Client: My target is a putative heme iron utilization protein from Actinomycetota: MSNPFTADVIAAITKHMNHDHADDTLLICRGVGGRPTATAARMLTFDGDGGDYAVTVDGTEEEIRIPWERPLRERPEVRPEIVRLYRESAAALHARA

The starting design is an antibody Fv: VH: QVQLQQPGAELVKPGASVKLSCKASGYTYNTYYMHWVKQRPGRGLEWIGRIFVVLGITAYNEKFKSKATLQVDKPSSTAYMQLSSLTSEDSAVYYCARDLGLIPGNIDYWGQGTTLTVSS VL: QAVVTQESALTTSPGETVTLTCRSSTGAITEDQDTNWVQEKPDHLFTGLIGGTSKRAPGVPARFSGSLIGDKAALTITGGQTEDEAIYFCALLYFKKTVFGGGTKLTVL

Here is the predicted structure of the unmutated complex.
């Protein structure tokens, strides 16, 4: 299926997440991403159905995919979904404690 | 209600170290950043660094990397900043400020500040 | 090293609309970046006003709004009040680091 987001939108959002929100991205990958021991993470790309991330676990990088709650079509929908994933990951880590 | 409690004042001698505290209350999760900010008259606000409480990950202003060490004690919900090798240039008001990260409205609550006086 | 620039001082009157701006030395501020606005009132009373460029913190009056204007971030006070006399700092997140502007002293006459 075609990606509803342009290359420029994908580049802008992933750059912002990786440069300014790398620690938040790590939290997402540890939480809803199911990699609780990850030491690094970056957002590689995304489409209407989810995002792809590189995560470092035990010194080895792997790629994981984290789906959106529902299909996205427009740029303004992306940040609220990333915030939702962040909140869910925070709650998951709190529940483990 | 969210509150950040800081001691009002600290008086220390040059060459010593001091550990400033910031106790957070009214929030049940530890998924926030705690920033530390220095204010001197005529100097505006200087960002010292921050710690991501849930992960223990720090970031520092290069100017303060050898001066400040940030720590957190999760059970007591207390953030700490240690300042070393104190000089008169370290005399200032120091604030802690909470940052919710990706959640909009993110830097929302500030402590009332600790006035640090370094005096011989 | 990013430098964040603000007007050093602005004057307004009660009921007037005033806009404070915030510019980054690294380029245009875009909607994908986080700009924060913080108010300092007398006796070192700091209050977060705006985060995520446009989202008011809880309890902040609706007369405060955040936006982008051209290549700058902006704080607009619509119908300013005498109690709004304060220093306003913008802050940008840049490579996990926060950079404060020099602050704008707003006088309400």
């Amino acid at each position: 299926m075609s990606n509803p987001f342009t290359a420029d939108v994908i580049a802008a959002i992933t750059k912002h997440m990786n440069h300014d929100h790398a620690d938040d991205t790590l939290l997402i990958c540890r939480g809803v991403g199911g990699r609780p021991t990850a030491t690094a993470a970056r957002m590689l790309t995304f489409d209407g159905d989810g995002g792809d991330y590189a995560v470092t676990v035990d010194g080895t990088e792997e790629e994981i995919r984290i789906p959106w709650e529902r299909p996205l079509r427009e740029r303004p929908e992306v940040r609220p979904e990333i915030v939702r994933l962040y909140r869910e990951s925070a709650a998951a880590l709190h529940a483990r404690a | 209600q969210v509150q950040l409690q800081q001691p009002g004042a600290e008086l220390v001698k040059p060459g010593a170290s001091v550990k400033l505290s910031c106790k957070a209350s009214g929030y049940t999760y530890n998924t926030y950043y705690m920033h530390w900010v220095k204010q001197r008259p005529g100097r505006g606000l200087e960002w010292i660094g921050r710690i991501f409480v849930v992960l223990g990950i720090t970031a520092y202003n290069e100017k303060f990397k050898s001066k400040a060490t940030l720590q957190v004690d999760k059970p007591s919900s207390t953030a700490y900043m240690q300042l070393s090798s104190l000089t008169s240039e370290d005399s200032a008001v120091y604030y802690c400020a909470r940052d919710l990260g990706l959640i909009p409205g993110n830097i929302d609550y500030w402590g009332q500040g600790t006035t640090l006086t370094v005096s011989s | 090293q990013a430098v964040v620039t603000q007007e050093s001082a602005l004057t307004t009157s009660p009921g007037e609309t005033v806009t404070l701006t915030c510019r980054s030395s690294t380029g245009a501020i875009t909607e994908d970046q986080d700009t924060n606005w913080v108010q300092e009132k007398p006796d070192h009373l700091f209050t977060g006003l705006i985060g995520g460029t446009s989202k008011r913190a809880p309890g902040v009056p609706a007369r405060f709004s955040g936006s982008l204007i051209g290549d700058k971030a902006a704080l607009t006070i619509t119908g300013g009040q005498t109690e709004d006399e304060a220093i306003y700092f913008c802050a940008l997140l840049y490579f996990k680091k926060t950079v404060f502007g020099g602050g704008t002293k707003l006088t309400v006459l």

How does it sit?

Consultant: None of these binders has been made or tested; structures and binding effects are all predictions. Numbering is sequential along each chain. Binder residues carry VH or VL, and all others are the target's.

The site is largely helical. VH F52, VH L55 and VH I57 cover the patch around D23 and L27, and VH Y33 hydrogen bonds to D24. VH L102 lies among M17, H21, D24 and Y86. VH R50 and VL K96 form salt bridges with D23, while acidic CDR-L1 pairs with R75 and R79.

Client: Should VH F52->I and VH I103->Y go into affinity maturation?

Consultant: No; together they are predicted to weaken binding. In CDR-H2, VH I52 keeps D23 but misses L27 and Y86. In CDR-H3, VH Y103 leaves Y86 and R87 for R79. Less coverage of Y86 may be the cost.

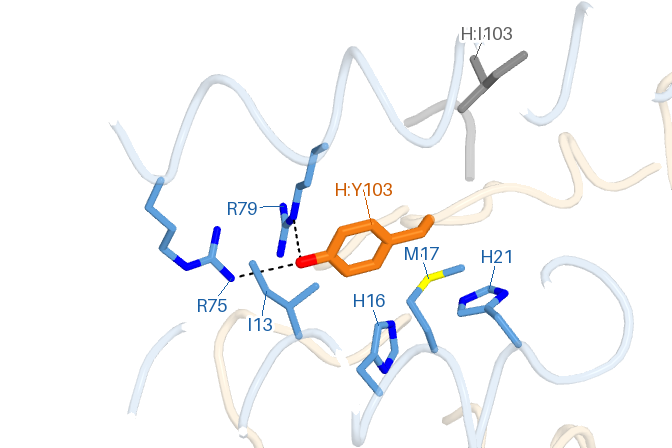
VH I103->Y near H16, H21 and R79, with the old binder overlaid on the new pose, the old side chain gray, the new orange and target residues blue. Throughout, dashed lines are the polar contacts of just the one model drawn; the text goes by what most predictions agree on, which may be fewer bonds.

Client: I'm considering VH G101->P and VH N106->R. Worth it?

Consultant: Probably not; predicted binding falls sharply. In CDR-H3, the glycine only grazes D24 and Y86, and the asparagine has no lasting contact. The variant has no reliable placement, so contacts cannot explain the drop.

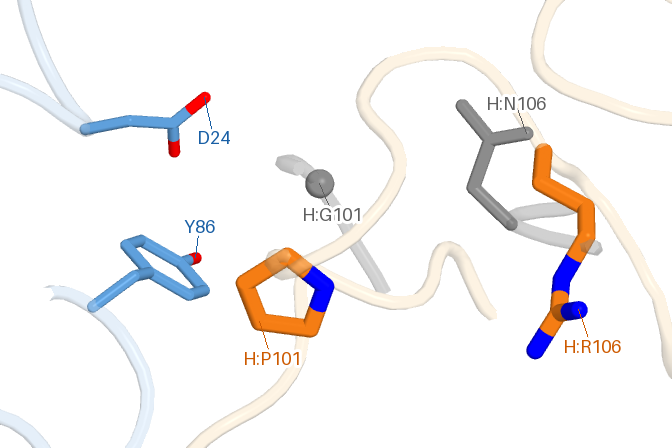
VH G101->P and VH N106->R overlaid on the earlier pose, with D24 and Y86.

Client: Does combining VH I103->Y, VL F95->D and VL K96->R enhance binding?

Consultant: No, it reduces predicted binding. Yet all three positions keep their partners. VH Y103 even adds V83 and a hydrogen bond to R87, and VL R96 in CDR-L3 adds D20. The contacts leave this loss unexplained.

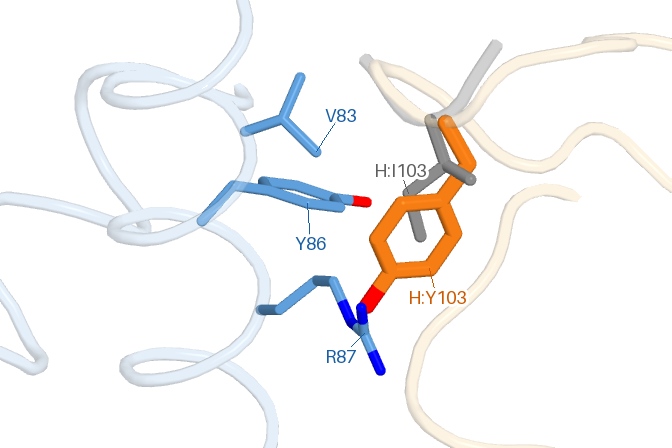
VH I103->Y with V83, Y86 and R87.

Client: With VL L93->I and VL Y94->L, would the binder hold more firmly?

Consultant: No, far less firmly, by prediction. In CDR-L3, VL L93 rests against D20 and VL Y94 brushes it. No dependable pose emerges afterward. Branching nearer the backbone or losing the ring might reshape the loop.

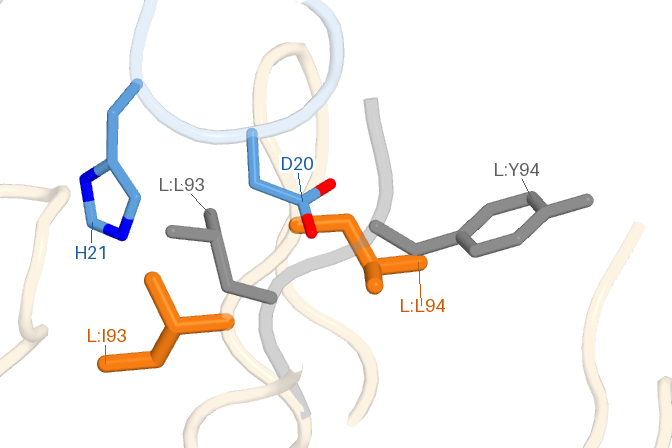
VL L93->I and VL Y94->L overlaid on the earlier pose, with D20 and H21.

Client: Should I include VH Y29->S, VH Y33->F and VL L93->T?

Consultant: No; expect much weaker binding, with no settled pose. In CDR-H1, VH Y29 has no regular partner, but VH F33 lacks the hydroxyl that bonds to D24. Threonine also shortens the side chain facing D20. Any of the three could contribute.

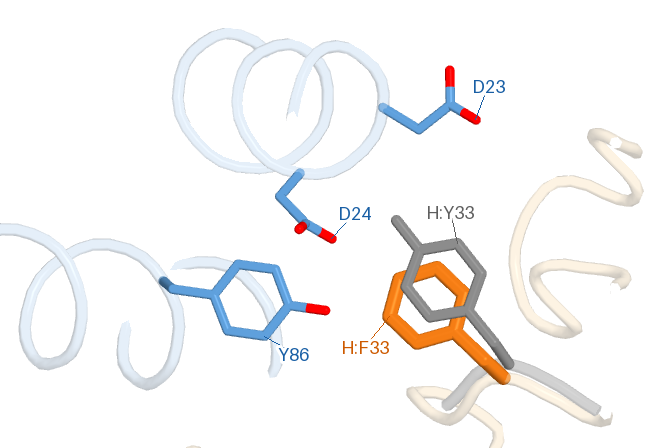
VH Y33->F overlaid on the earlier pose, with D23, D24 and Y86.

Client: Are VH G101->A and VL D34->W worthwhile?

Consultant: Probably not; computed binding drops steeply, and the pose is uncertain. VL D34 in CDR-L1 hydrogen bonds to H21 and pairs with R79. A bulky, neutral tryptophan plausibly fits that polar spot poorly, though the alanine may matter too.

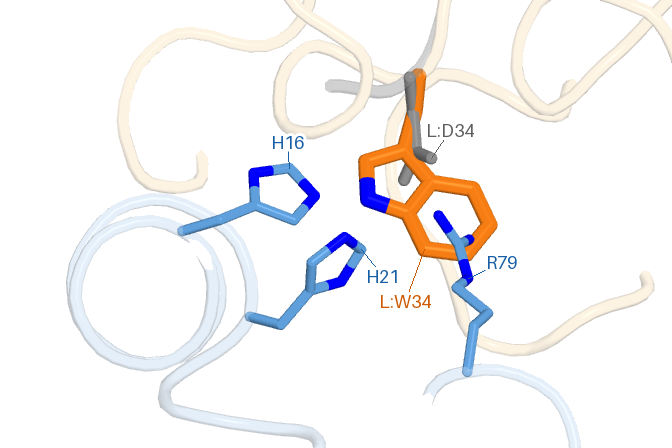
VL D34->W overlaid on the earlier pose, with H16, H21 and R79.

Client: Do VH T31->S, VH L102->I and VL K96->R improve binding?

Consultant: No, they greatly reduce modelled binding. The original residues meet A90, the pocket around M17 and Y86, and D23, respectively. That pocket may prefer leucine's shape, but without a trustworthy pose this is conjecture.

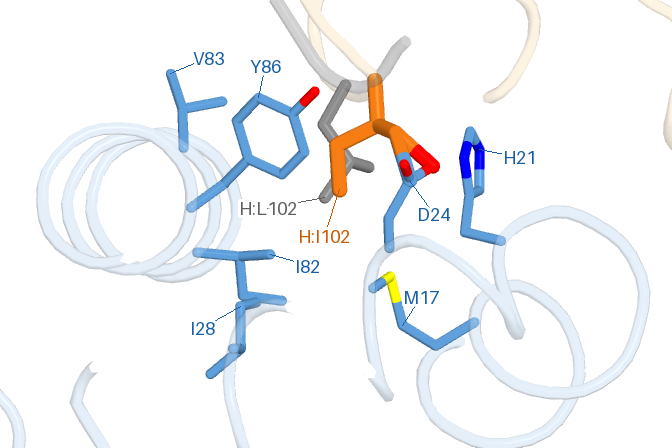
VH L102->I with M17, H21, D24 and Y86.

Client: Would VH F52->I, VL F95->D and VL K96->R give a firmer hold?

Consultant: Yes, a firmer hold is predicted, and this becomes the working design. VH I52 again gives up L27 and Y86, while VH V54 reaches target L93. VL D95 retains the H19 contact and backbone bond to D20, and VL Y94 gains H19. VL R96 trades the D23 salt bridge for contact with A22 and a backbone-to-backbone bond with D20. Each change also appears in an earlier losing step, so the combination seems to matter.

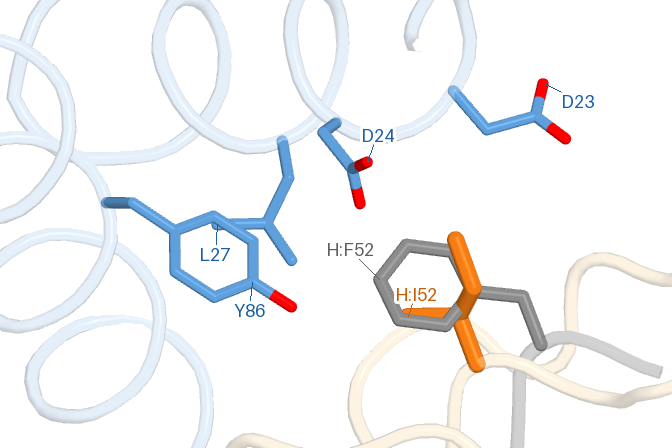
VH F52->I with D23, D24, L27 and Y86.

Client: Should VH N30->K, VH G101->Y and VL L93->G go in?

Consultant: No; they are predicted to undermine binding badly, leaving no credible pose. VH N30 in CDR-H1 touches H94, VH G101 skims Y86, and VL L93 lies against D20 and H21. Removing that leucine's side chain could leave a gap, while the larger residues might crowd their surroundings.

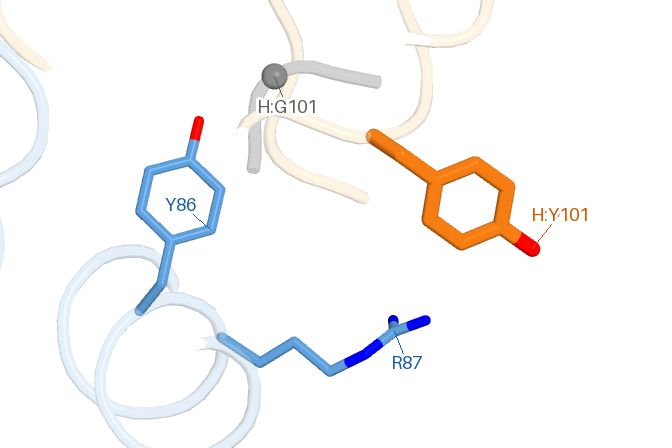
VH G101->Y overlaid on the earlier pose, with Y86 and R87.

Client: What about VH L55->Q, VH G101->P and VH I103->Y? Worth it?

Consultant: Probably, yes. A gain is predicted, and all three join the working design. In CDR-H2, VH Q55 keeps L27, adds target L93 and hydrogen bonds to R30, which leucine's side chain cannot do. VH P101 sits against Y86, which glycine only skims. VH Y103 moves from Y86 and R87 to V83, a contact VH P104 loses. Proline may cover what the tyrosine vacates, though no change is isolated.

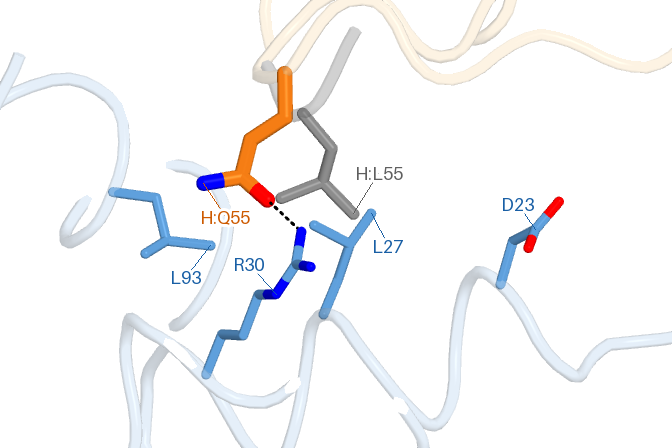
VH L55->Q with target D23, L27, R30 and L93.

Client: Does VH I52->F with VH Q55->Y enhance binding?

Consultant: No, predicted binding is much reduced, and placement is unreliable. The isoleucine and glutamine both touch L27, so two aromatic rings might crowd there. The amide that bonds to R30 also disappears.

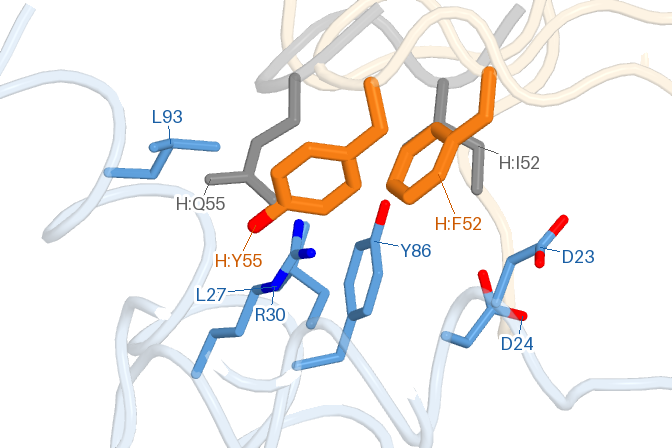
VH I52->F and VH Q55->Y with D23, L27, R30 and Y86.

Client: With VH I52->N, VH L100->F and VH L102->Y, would it grip more tightly?

Consultant: No, the expected grip is far weaker, with no clear pose. VH L100 hardly reaches R87, but VH L102 nestles among M17, H21, D24, I82, V83 and Y86, where tyrosine may not fit. Asparagine also offers L27 less hydrophobic surface.

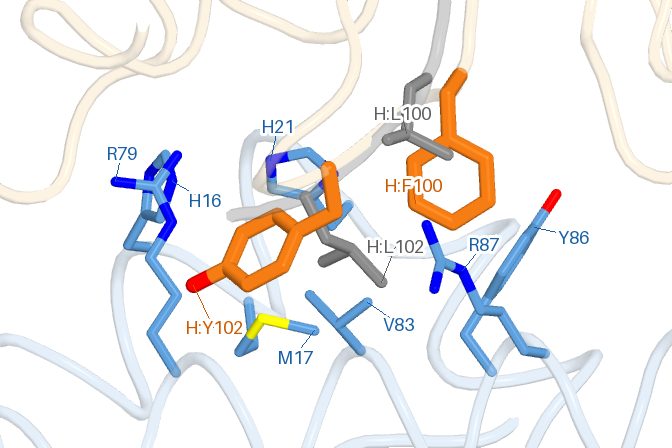
VH L102->Y and VH L100->F with M17, H21, Y86 and R87.

Client: Should I take VH N30->G, VH P101->Y and VL D34->E forward?

Consultant: No; binding is predicted to decline. VH G30 loses the hydrogen bond to A90's backbone and most contact with H94. VH Y101 meets R87 instead of Y86. VL E34 keeps the bonds to H16 and H21 but loses the R79 salt bridge. Elsewhere, VL D32 loses its bonds to H16 and R75, and VH L102 loses M17. These losses may add up.

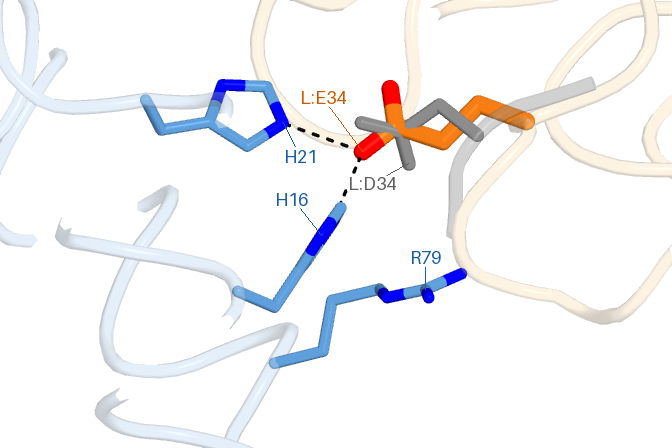
VL D34->E with H16, H21 and R79.

Client: Are VH I52->M, VH L102->T and VH Y103->R worth trying?

Consultant: Probably not; a large fall is predicted, and the pose is unresolved. The outgoing residues cover hydrophobic surface including L27, M17 and V83. Threonine may underfill the leucine's pocket, and arginine could be repelled by R79.

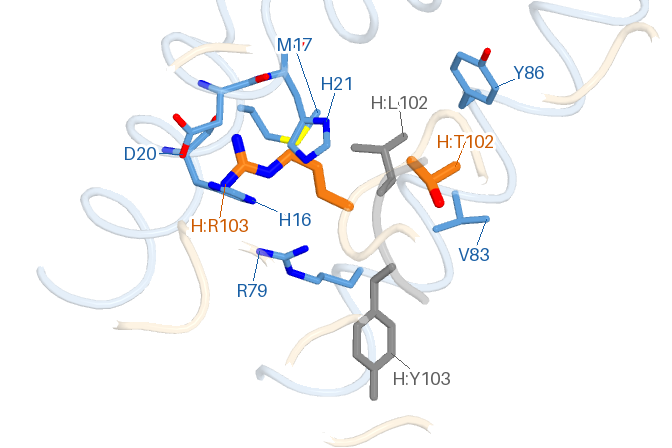
VH L102->T and VH Y103->R overlaid on the earlier pose, with M17, H21, R79 and V83.

Client: Do VH P104->D and VL D34->E strengthen binding?

Consultant: Yes, predicted binding improves, and both enter the working design. In CDR-H3, VH D104 grazes V83, whereas the proline has no stable partner. VL E34 again bonds to H16 and H21 without the R79 bridge, and now also presses against H21. VH Y103 gains H16 and M17, and VH T31 gains a backbone bond to Y86, though VH N30 loses its bond to A90. Since glutamate also features in a losing step, the benefit may reflect this wider resettling.

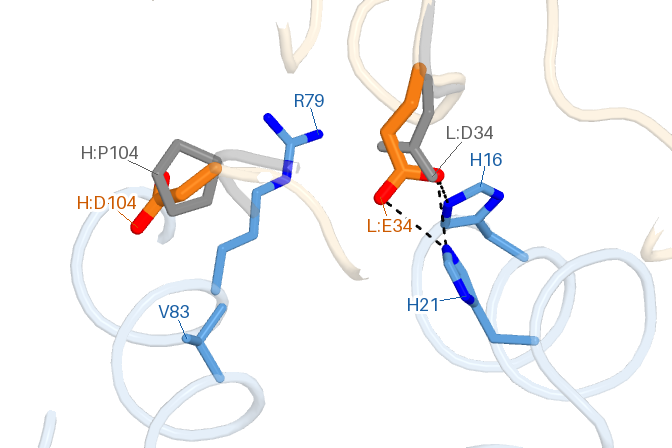
VL D34->E and VH P104->D with H16, H21, R79 and V83.

Client: Would VH I52->W and VH I57->L make it hold more firmly?

Consultant: No, less firmly in the predictions. VH W52 leaves D23 but gains A90, target L93 and a hydrogen bond to Y86, while VH L57 keeps D23 and L27. However, VH V54 loses L27 and A90, and VH Y33 loses its packing against D24. The large ring may gain at its neighbours' expense.

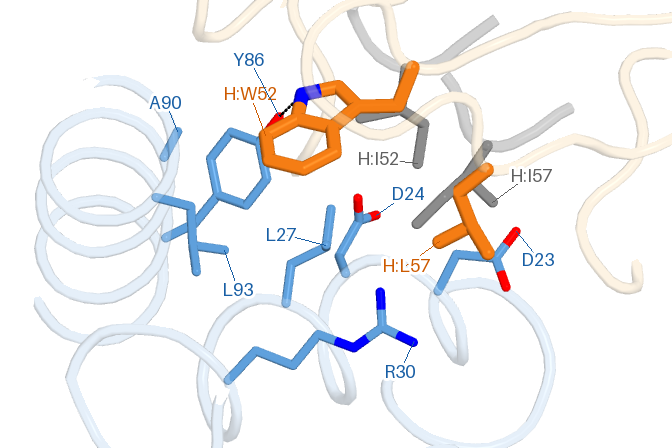
VH I52->W and VH I57->L with D23, L27, Y86 and A90.

Client: Should VH Y33->N and VH L102->G go into maturation?

Consultant: No; weaker binding is expected. VH N33 bonds to Y86 instead of D24, and VH G102 keeps only a faint touch on Y86. Its neighbours pick up R87, H21 and R79, apparently too little to compensate.

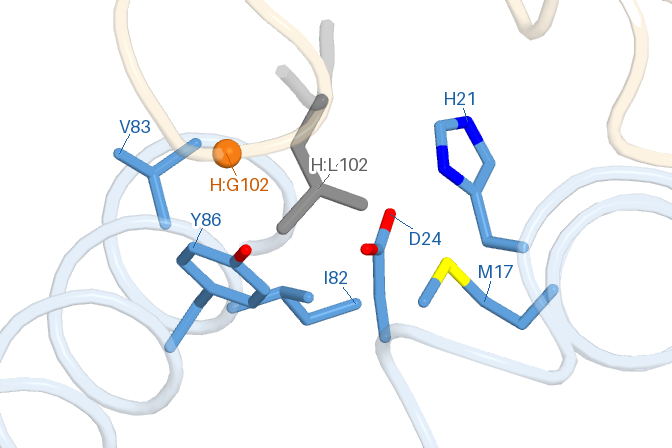
VH L102->G with M17, H21, D24, I82, V83 and Y86.

Client: Which design comes out best?

Consultant: The one carrying VH F52->I, VH L55->Q, VH G101->P, VH I103->Y, VH P104->D, VL D34->E, VL F95->D and VL K96->R. Its predicted binding is far better than the start's, with a confidently modelled interface: VH: QVQLQQPGAELVKPGASVKLSCKASGYTYNTYYMHWVKQRPGRGLEWIGRIIVVQGITAYNEKFKSKATLQVDKPSSTAYMQLSSLTSEDSAVYYCARDLPLYDGNIDYWGQGTTLTVSS VL: QAVVTQESALTTSPGETVTLTCRSSTGAITEDQETNWVQEKPDHLFTGLIGGTSKRAPGVPARFSGSLIGDKAALTITGGQTEDEAIYFCALLYDRKTVFGGGTKLTVL

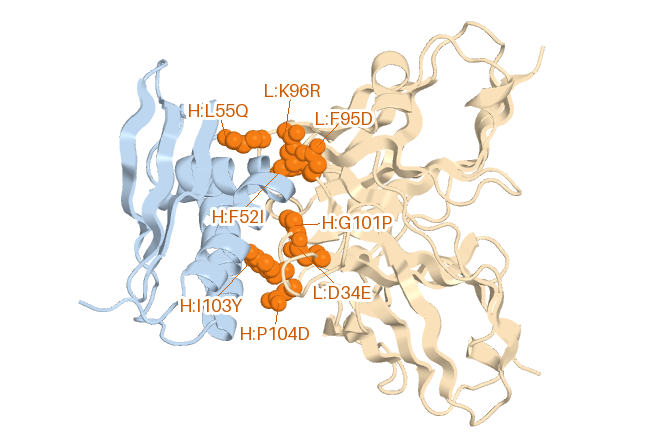
The final complex, with the target pale blue, the binder pale orange and side chains that differ from the start as orange spheres.

Client: So what does this target want?

Consultant: The predictions favor a hydrophobic CDR-H3 centre: VH L102 in the pocket lined by M17, I82, V83 and Y86, flanked by VH P101 on Y86 and VH Y103 reaching H16 and M17. Around L27 they favor aliphatic VH I52, VH V54 and VH I57, with the amide of VH Q55 bonding to R30.

Polar partners surround this centre. VH Y33 offers D24 a hydroxyl, and VH R50 offers D23 a positive charge. Acidic VL E31 and VL D32 meet R75 and R79, and VL E34 bonds to H16 and H21. VL L93 rests on D20 and H21, while VL D95 and VL R96 hold D20 through their backbones.

The predictions disfavor replacing VH L102, VH Y33 or VL L93, adding aromatic bulk to the final CDR-H2, and putting tryptophan at VL position 34. Every step bundles changes, so these preferences are inferred from combinations, and each side chain is best judged alongside its neighbours.